The target is an SCP domain-containing protein from Fusarium oxysporum Fo47, possibly a single domain of it.

Target sequence: MGRHSVKLIDYIFARLFTRALSSDKQEALRLHNVARSNVKVKAIVWDSKLESAATAYAKKLAKAGKMQHSAGKDRPNQGENLAYAWASNGFKNPITAGAQGWLNEKKYYKGETIPKGNFSKYGHYTQCVWKSSTKIGIGAAKDSKGAWYTVARYSGPGNVVGQKPY

Starting minibinder sequence: MRRRRFSAILITLDADGEEQVWVLTVERYRDPETGAIVREVFRGRLVPPPPDPGDRRRWRRWLRRLRRRLRRRRR

Predicted structure:
Amino acid sequence: MGRHSVKLIDYIFARLFTRALSSDKQEALRLHNVARSNVKVKAIVWDSKLESAATAYAKKLAKAGKMQHSAGKDRPNQGENLAYAWASNGFKNPITAGAQGWLNEKKYYKGETIPKGNFSKYGHYTQCVWKSSTKIGIGAAKDSKGAWYTVARYSGPGNVVGQKPY
Amino acid sequence: MRRRRFSAILITLDADGEEQVWVLTVERYRDPETGAIVREVFRGRLVPPPPDPGDRRRWRRWLRRLRRRLRRRRR
């Protein structure tokens, strides 16, 4: 059975188990799990506590108007990806846009052990596909100028120094 | 389905605090009967930030100029 059969089953399965999520969150989860499947890493599972924490932090970022990682003490044993997104026509799917941006960094990852090479250009991708990150939650908040701040939280943390994502 | 294309800005932040700026092409699909957006597809290209990203006033001005350019190109 080919990868197309596995991808269809994964889509149907994810839809059944994430029915309460918005279509934006469902698509971002699907994009993660397609990328994880492509490198033979187990599917990541949505976690509502991570989602709530990510949303709360996204609101802080939107209020401050700054892109800044949360302090490690405020997210013990969690990884974090951040995105800012703006479009003149607005965004319906800012969470999907953020996830696609993180995953677009795949082209810069050449199999390095963290943090060797060009970590700044590939590190969001490696977090997205990190094999020991088993849970994800993503939230976003809009600022007063219509731009979106998106936060993803991962349990356990990715990008561990001295390791590879897969 | 009806498709429309436009540009967007995406900024991601690495672990070192460096910003990566992307210009996205957004393909937005609508249901022709309801008008609802049913899908958005994002394709990105990385763009270089201004030379002194630590100067937050210059960086904000550069970002405003980029937003202005993308509005004028919108169709």
């Amino acid at each position: 059975m080919g990868r197309h059969s596995v991808k269809l089953i994964d889509y149907i399965f994810a839809r059944l188990f994430t029915r309460a999520l918005s279509s934006d969150k469902q698509e971002a989860l699907r994009l993660h799990n397609v990328a994880r499947s492509n490198v033979k890493v187990k599917a990541i599972v949505w976690d509502s506590k991570l989602e709530s924490a990510a949303t709360a932090y996204a609101k802080k970022l939107a209020k401050a108007g700054k892109m800044q990682h949360s302090a490690g003490k405020d997210r013990p044993n969690q990884g974090e990806n951040l995105a800012y997104a703006w479009a003149s026509n607005g965004f319906k799917n800012p969470i999907t846009a953020g996830a696609q941006g993180w995953l677009n960094e795949k082209k810069y990852y050449k199999g390095e052990t963290i943090p060797k090479g060009n970590f700044s250009k590939y590190g969001h991708y490696t977090q997205c596909v990190w094999k020991s990150s088993t849970k994800i939650g993503i939230g976003a908040a809009k600022d007063s100028k219509g731009a979106w701040y998106t936060v993803a939280r991962y349990s356990g943390p990715g990008n561990v120094v001295g390791q590879k994502p897969y | 389905m009806r498709r429309r294309r436009f540009s967007a800005i995406l900024i991601t932040l690495d672990a070192d605090g460096e910003e990566q700026v992307w210009v996205l092409t957004v393909e937005r699909y609508r249901d022709p009967e309801t008008g609802a957006i049913v899908r958005e597809v994002f394709r990105g290209r990385l763009v270089p930030p201004p030379p002194d990203p630590g100067d937050r006033r210059r960086w904000r001005r550069w970002l405003r100029r980029l937003r202005r350019r993308l509005r004028r190109r919108r169709r």

Every structure and every effect on binding described here is a computational prediction, not a measurement.

## Mutant 1

Problem: With binder Arg67 to Lys, is binding to the target tightened or loosened?

Solution: Tightened, by the look of the prediction. From the binder's helix, both arginine and lysine hydrogen-bond to target Tyr84 and rest against target Trp86. Lysine keeps the positive charge on a smaller tip, but the unchanged contacts do not explain the gain. Lys67 is carried forward.

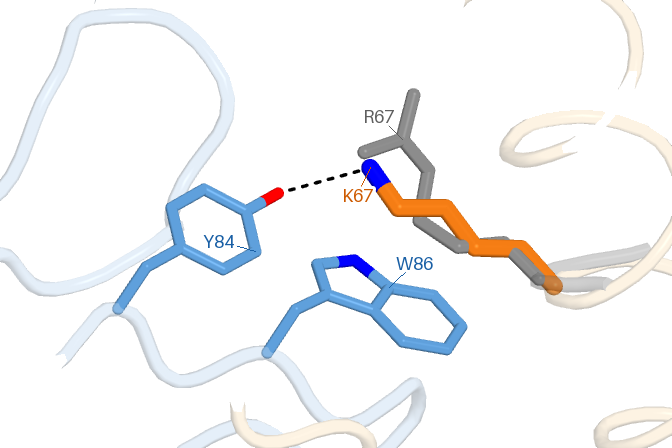
Binder Arg67 to Lys beside target Tyr84 and Trp86, with the old side chain gray, the new one orange and target residues blue. Each close-up shows one of several predicted models, with close polar atoms joined by dashes; the discussion ignores those that don't recur across predictions.

## Mutant 2

Problem: How does binding shift, if at all, with binder Ala15 to Val, Glu19 to Ile and Phe42 to Arg?

Solution: Predicted binding shifts sharply downward, and the mutations are dropped. Beforehand, loop residue Ala15 meets target Phe119, Glu19 in the second strand grazes target Met67, and Phe42 in the third covers target Phe91, Thr96, Ala97 and Gln100. The mutant cannot be placed reliably, so its contacts are unknown. Arginine may suit that partly nonpolar patch poorly, but no mutation can be singled out.

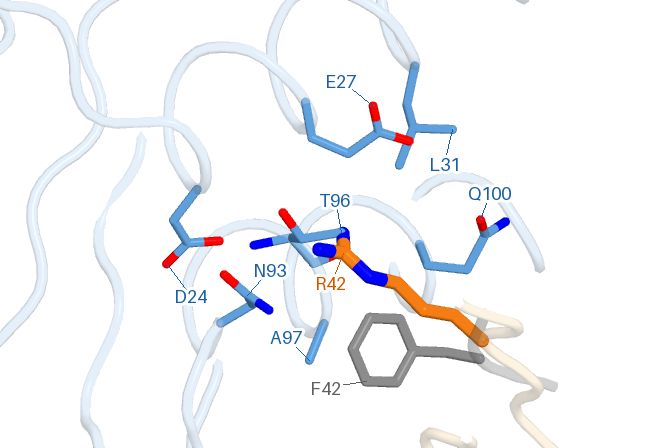
Binder Phe42 to Arg, with the mutant overlaid on the earlier pose near target Asn93, Thr96, Ala97 and Gln100.

## Mutant 3

Problem: Can binder Ala8 to Gly be regarded as beneficial for engaging the target?

Solution: Yes, it is predicted to be beneficial. In the first strand, Ala8 sits against target Ala87 and Phe91, whereas glycine only brushes target Trp86 and Ala87. Nearby, binder Ser7 gains backbone hydrogen bonding with target Ser88, and binder Phe6 settles against target Asn89. Removing the methyl group may let the strand fit more closely. Gly8 is kept.

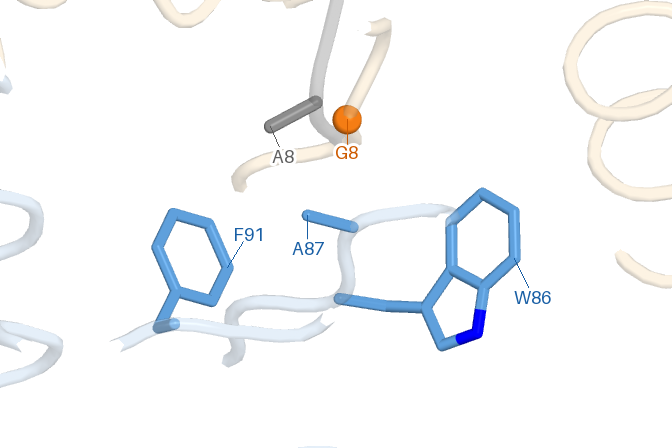
Binder Ala8 to Gly beside target Trp86, Ala87 and Phe91.

## Mutant 4

Problem: If a binder with Ile9 to Val, Arg28 to Glu and Leu63 to Val were built, would it beat the best design so far?

Solution: Probably not; it is predicted to fall far short, and is set aside. Before the change, first-strand Ile9 pairs with and leans on target Trp86, second-strand Arg28 hydrogen-bonds to the backbone of target Asn89 and Gly90, and helical Leu63 skims target Tyr84. No trustworthy arrangement emerges for the mutant. Valines offer less nonpolar surface and glutamate cannot donate arginine's hydrogen bonds, but these effects cannot be separated here.

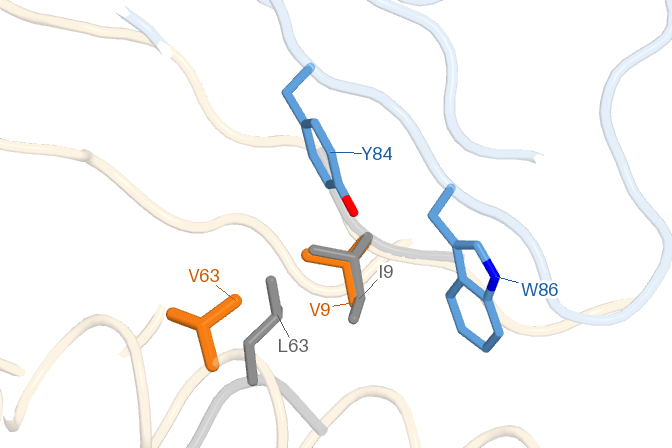
Binder Ile9 to Val and Leu63 to Val near target Tyr84 and Trp86.

## Mutant 5

Problem: Does binder Leu24 to Trp tighten or loosen binding?

Solution: It loosens predicted binding greatly. Leu24, in the second strand, lies against target Phe91, while tryptophan meets target Ala85 and Ala97 instead. Binder Trp22 gains target Tyr108, but binder Arg28, Glu40 and Phe42 lose contacts with target Asn89, Lys92 and Phe91, respectively. The bulky ring probably disturbs the fit around this target loop. Leu24 stays.

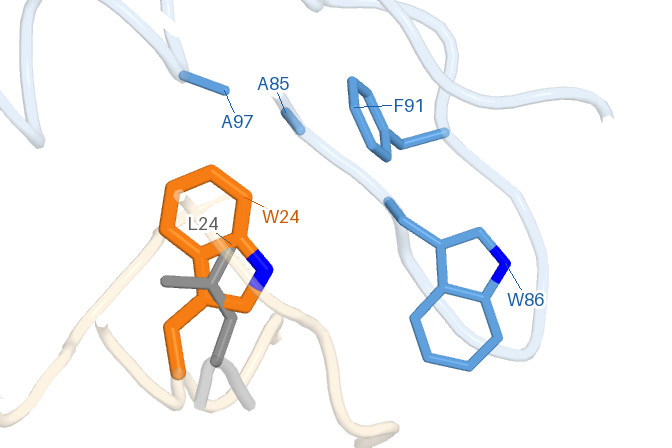
Binder Leu24 to Trp among target Ala85, Trp86, Phe91 and Ala97.

## Mutant 6

Problem: What shift in binding, if any, comes with binder Ser7 to Lys?

Solution: The computed shift is upward. Either residue at this first-strand position hydrogen-bonds to target Ser88 through its backbone. Elsewhere, binder Trp22 gains packing with target Asn104, and binder Glu40 loses packing with target Asn93. These changes do not clearly explain why a longer, positive side chain helps. Lys7 is carried forward.

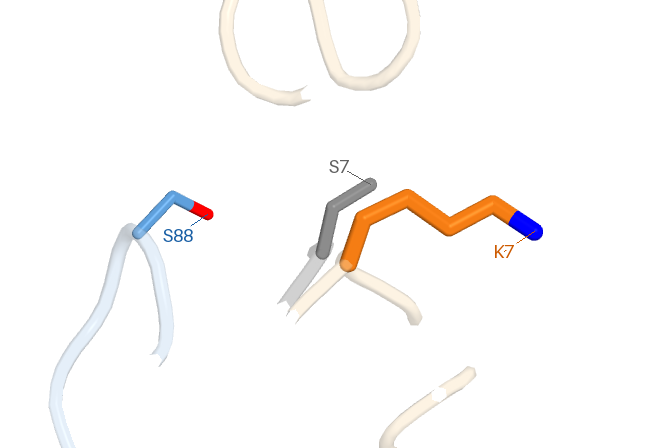
Binder Ser7 to Lys next to target Ser88.

## Mutant 7

Problem: Taken together, are binder Glu18 to Arg, Gln20 to Leu and Arg71 to Ser beneficial for engaging the target?

Solution: Yes, the prediction favors them, and all three are kept. In the second strand, position 18 has no lasting target contact either way. Gln20 hydrogen-bonds to target Glu105 and the backbone of target Ser120, which nonpolar leucine only grazes. On the helix, Arg71 rests on target Trp86, while the shorter serine just brushes it and target Ser88. Binder Lys7 also loses its hydrogen bonds to that Ser88. These losses leave the gain unexplained, and no single mutation can take the credit.

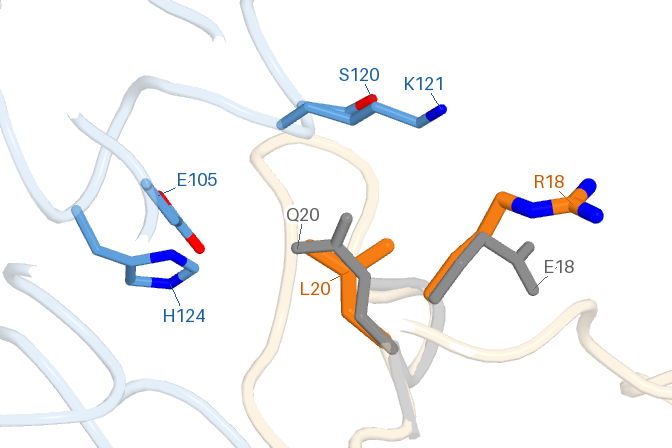
Binder Gln20 to Leu and Glu18 to Arg, with target Glu105, Ser120, Lys121 and His124.

## Mutant 8

Problem: Would a binder with Ile9 to Glu outdo the best design so far?

Solution: Probably not; its predicted binding falls far short. Glutamate keeps the first strand's backbone pairing with target Trp86 but loses isoleucine's packing against that residue, and binder Lys67 loses its packing there too. New contacts from binder Thr12 and Leu13 do not compensate. The aromatic ring seems to prefer a nonpolar neighbor to a carboxylate, and Ile9 stays.

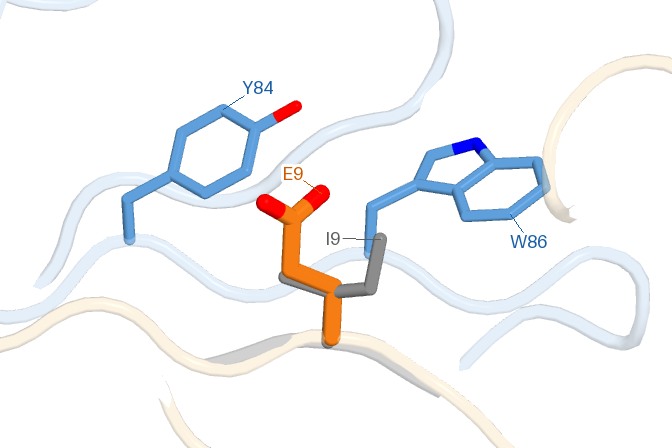
Binder Ile9 to Glu beside target Tyr84 and Trp86.

## Mutant 9

Problem: With binder Arg74 to Ser, is binding tightened or loosened?

Solution: Seemingly neither, as modelled. Neither residue makes steady target contact from the binder's tail, which may explain the tolerance. Binder Leu13 gains a backbone hydrogen bond to target His69 and binder Leu46 meets target Tyr108, while binder Ala15 leaves target Phe119. The mutation is not adopted.

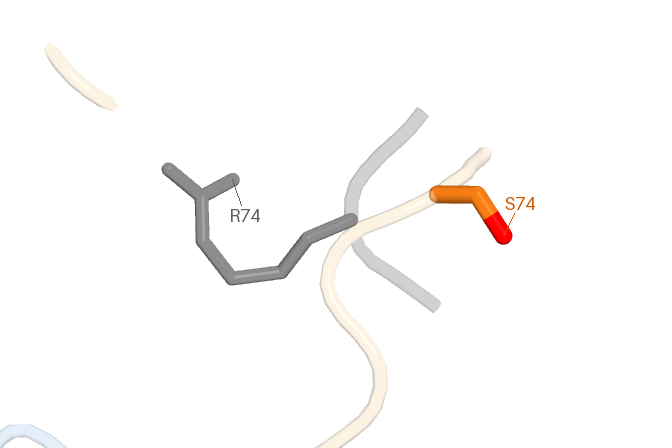
Binder Arg74 to Ser, with the old binder overlaid on the new pose and no target residue close enough to draw.

## Mutant 10

Problem: Which way, if either, does binding move with binder Arg58 to Ala?

Solution: It moves steeply downward in the prediction. Neither residue at this helix position holds on to the target, yet binder Ile9 and Lys67 lose their packing against target Trp86, and Lys67 loses its hydrogen bond to target Tyr84. Gains at binder Thr12, Leu13 and Leu20 do not offset this. The effect appears indirect, perhaps through the placement of the helix. Arg58 stays.

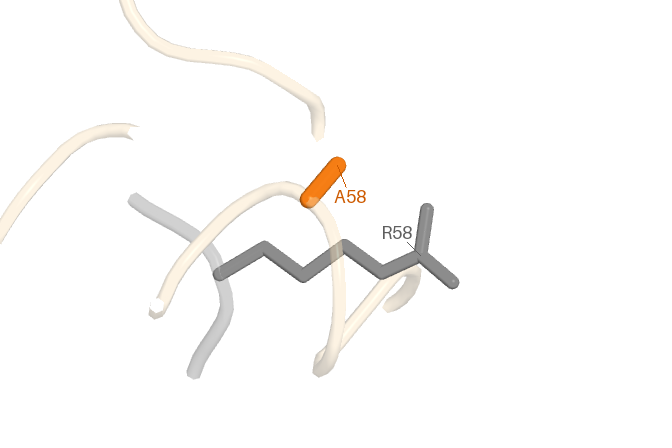
Binder Arg58 to Ala, with the old binder overlaid on the new pose and no target residue within drawing range.

## Mutant 11

Problem: Can binder Glu19 to Pro be counted as helpful for engaging the target?

Solution: No, it is predicted to be detrimental. Neither residue contacts the target consistently. Binder Trp22 trades target Glu105 for Tyr108, while binder Leu20 and Glu40 gain packing with target Lys121 and Asn93, respectively. Proline restricts the backbone and lacks an amide hydrogen, so it may distort the second strand. Glu19 is retained.

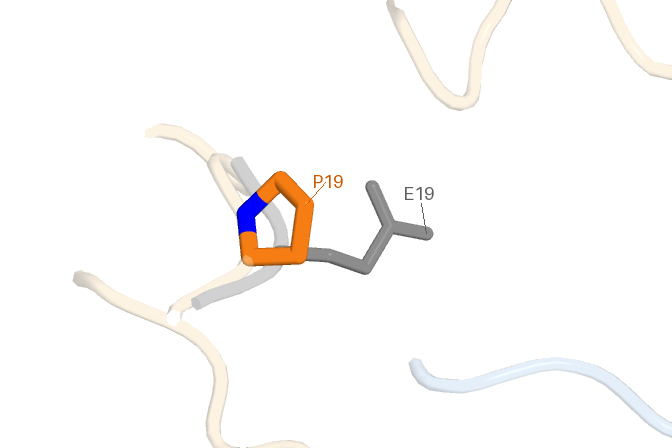
Binder Glu19 to Pro, with no target residue near enough to show.

## Mutant 12

Problem: Assuming a binder with Arg43 to Pro were built, would it beat the best design so far?

Solution: Probably not; they are expected to be about even. Neither residue at this third-strand position has a steady target contact. Proline is often awkward in strands, but this site apparently accommodates it. The design keeps Arg43.

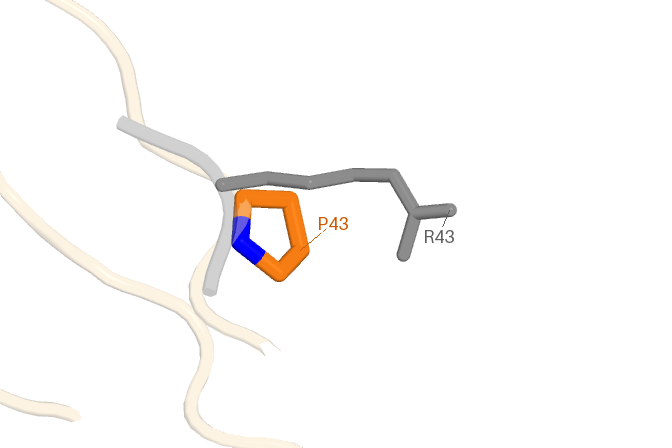
Binder Arg43 to Pro, with no target residue close enough to appear.

## Mutant 13

Problem: With binder Asp14 to Tyr, Glu40 to Gln and Leu46 to Val, does binding tighten or loosen?

Solution: It is predicted to loosen greatly, and none of the three is kept. First-strand Asp14 touches target Ser120; tyrosine adds a hydrogen bond to that residue's backbone and reaches target Lys121 and His124. In the third strand, Glu40 packs and hydrogen-bonds along the target loop from Phe91 to Asn93, which glutamine merely skims. Leu46 meets target Lys121, but valine has no lasting contact. Elsewhere, binder Lys7, Thr12 and Leu13 gain contacts while Leu10, Ala15 and Trp22 lose some. Losing glutamate's hydrogen bonds is a plausible cause, though it is not tested alone.

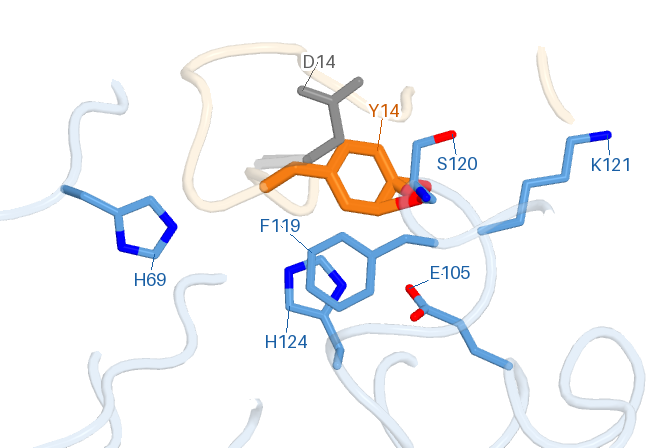
Binder Asp14 to Tyr near target Phe119, Ser120, Lys121 and His124.

## Mutant 14

Problem: How, if at all, does binder Arg28 to Trp shift binding?

Solution: Predicted binding stays about level. Second-strand Arg28 hydrogen-bonds to the backbone of target Asn89 and Gly90, whereas tryptophan simply lies against Asn89. Binder Lys7 and Thr12 gain contacts as Ala15, Trp22 and Phe42 lose some. Arginine's hydrogen bonds therefore seem replaceable, but the mutation is not carried forward.

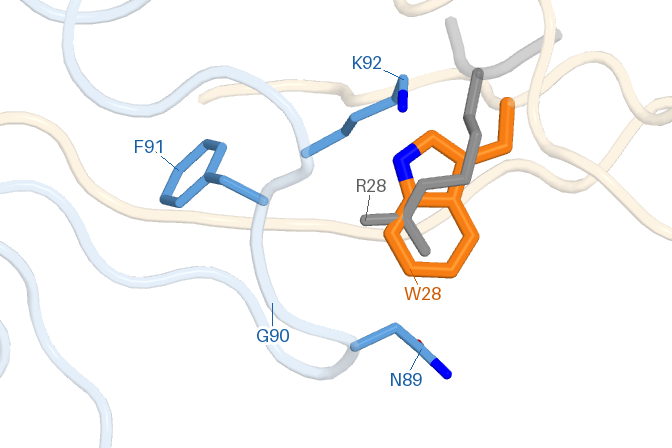
Binder Arg28 to Trp beside target Asn89, Gly90, Phe91 and Lys92.

## Mutant 15

Problem: Is binder Ile11 to Met beneficial for engaging the target?

Solution: No, it is computed to be highly detrimental. Both residues pair backbones with target Tyr84 and nestle against it. Binder Lys7 regains pairing with target Ser88, while binder Trp22 and Phe42 lose target Asn104 and Asn93, respectively. The local contacts do not explain so large a drop, though beta-branched isoleucine may brace the first strand better than flexible methionine. Ile11 stays.

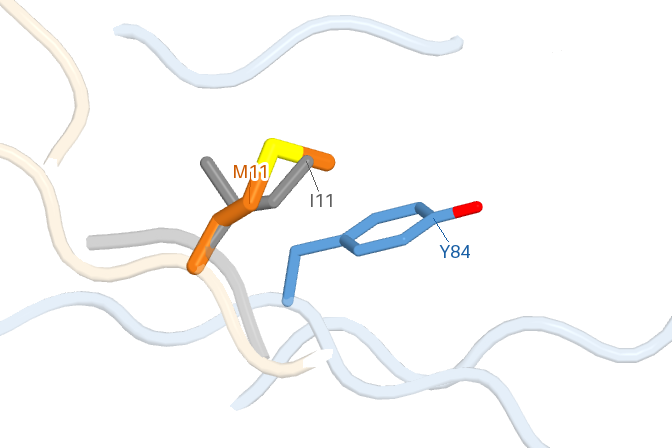
Binder Ile11 to Met against target Tyr84.

## Mutant 16

Problem: Would a binder carrying Lys67 to Tyr surpass the best design so far?

Solution: Probably not; it is predicted to fall short. Tyrosine still reaches from the helix to target Trp86 but lacks lysine's hydrogen bond to target Tyr84. Binder Leu46 gains target Tyr108. Arginine and lysine both offer that hydrogen bond and a positive charge near aromatic rings, so either feature may matter. Lys67 is retained.

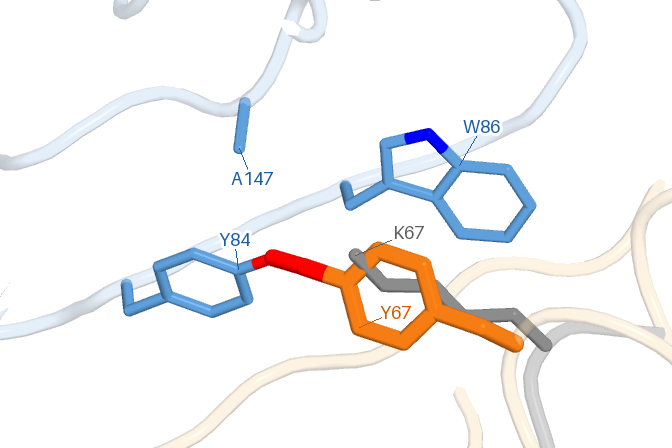
Binder Lys67 to Tyr with target Tyr84, Trp86 and Ala147.

## Mutant 17

Problem: With binder Ala15 to Tyr, is binding tightened or loosened?

Solution: Much loosened, according to the prediction. Alanine in this loop touches target Phe119. Tyrosine keeps that contact, adds packing with target His69 and Asn159, and hydrogen-bonds to target Asn159 and the backbone of target Glu80. The added contacts do not explain the decline, although fitting in a large ring may strain the loop. Ala15 stays.

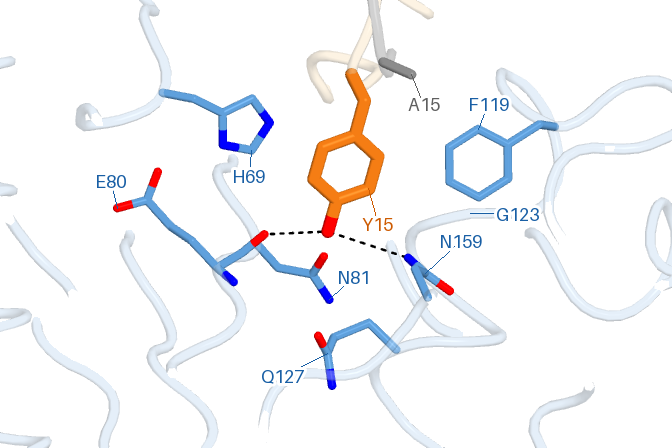
Binder Ala15 to Tyr among target His69, Glu80, Phe119 and Asn159.

## The final design

The best design overall is mutant 7, which is predicted to bind far better than the start and has a confidently modelled interface. It carries Ser7 to Lys, Ala8 to Gly, Glu18 to Arg, Gln20 to Leu, Arg67 to Lys and Arg71 to Ser.

Final sequence: MRRRRFKGILITLDADGRELVWVLTVERYRDPETGAIVREVFRGRLVPPPPDPGDRRRWRRWLRRLKRRLSRRRR

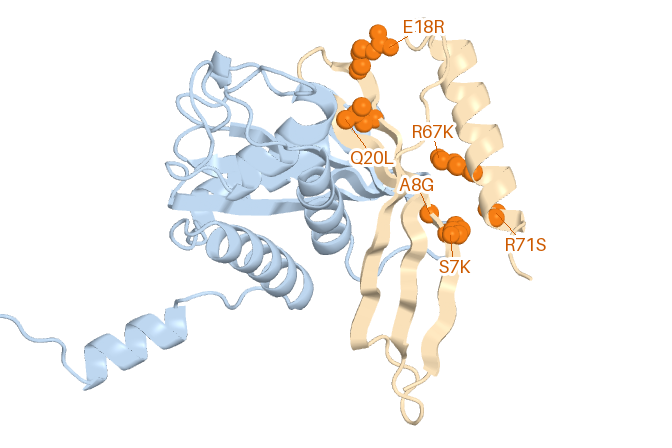
The final complex, with the target pale blue, the binder pale orange and the side chains that differ from the start as orange spheres.

The predictions favor a binder strand that pairs with the target strand at Tyr84 and Trp86, with branched, nonpolar Ile11 and Ile9 against those aromatic residues and Lys67 supporting them from the helix. Along the same binder strand, they prefer glycine at position 8 and lysine at 7. Further on, binder Leu13 meets target Met67, Gln68 and His69, and small Ala15 sits against target Phe119.

Around the target loop from Asn89 to Asn93, the favored design places nonpolar Leu24 and Phe42 against target Phe91 and supplies hydrogen bonds from Glu40. Binder position 28 accepts either arginine or tryptophan.

On the binder, the predictions argue against a negative charge at 9, methionine at 11, large rings at 15, 24 or 67, proline at 19 and alanine at 58. They also caution against judging by contacts alone, since a mutation can add contacts, or lie away from the target, and still weaken predicted binding.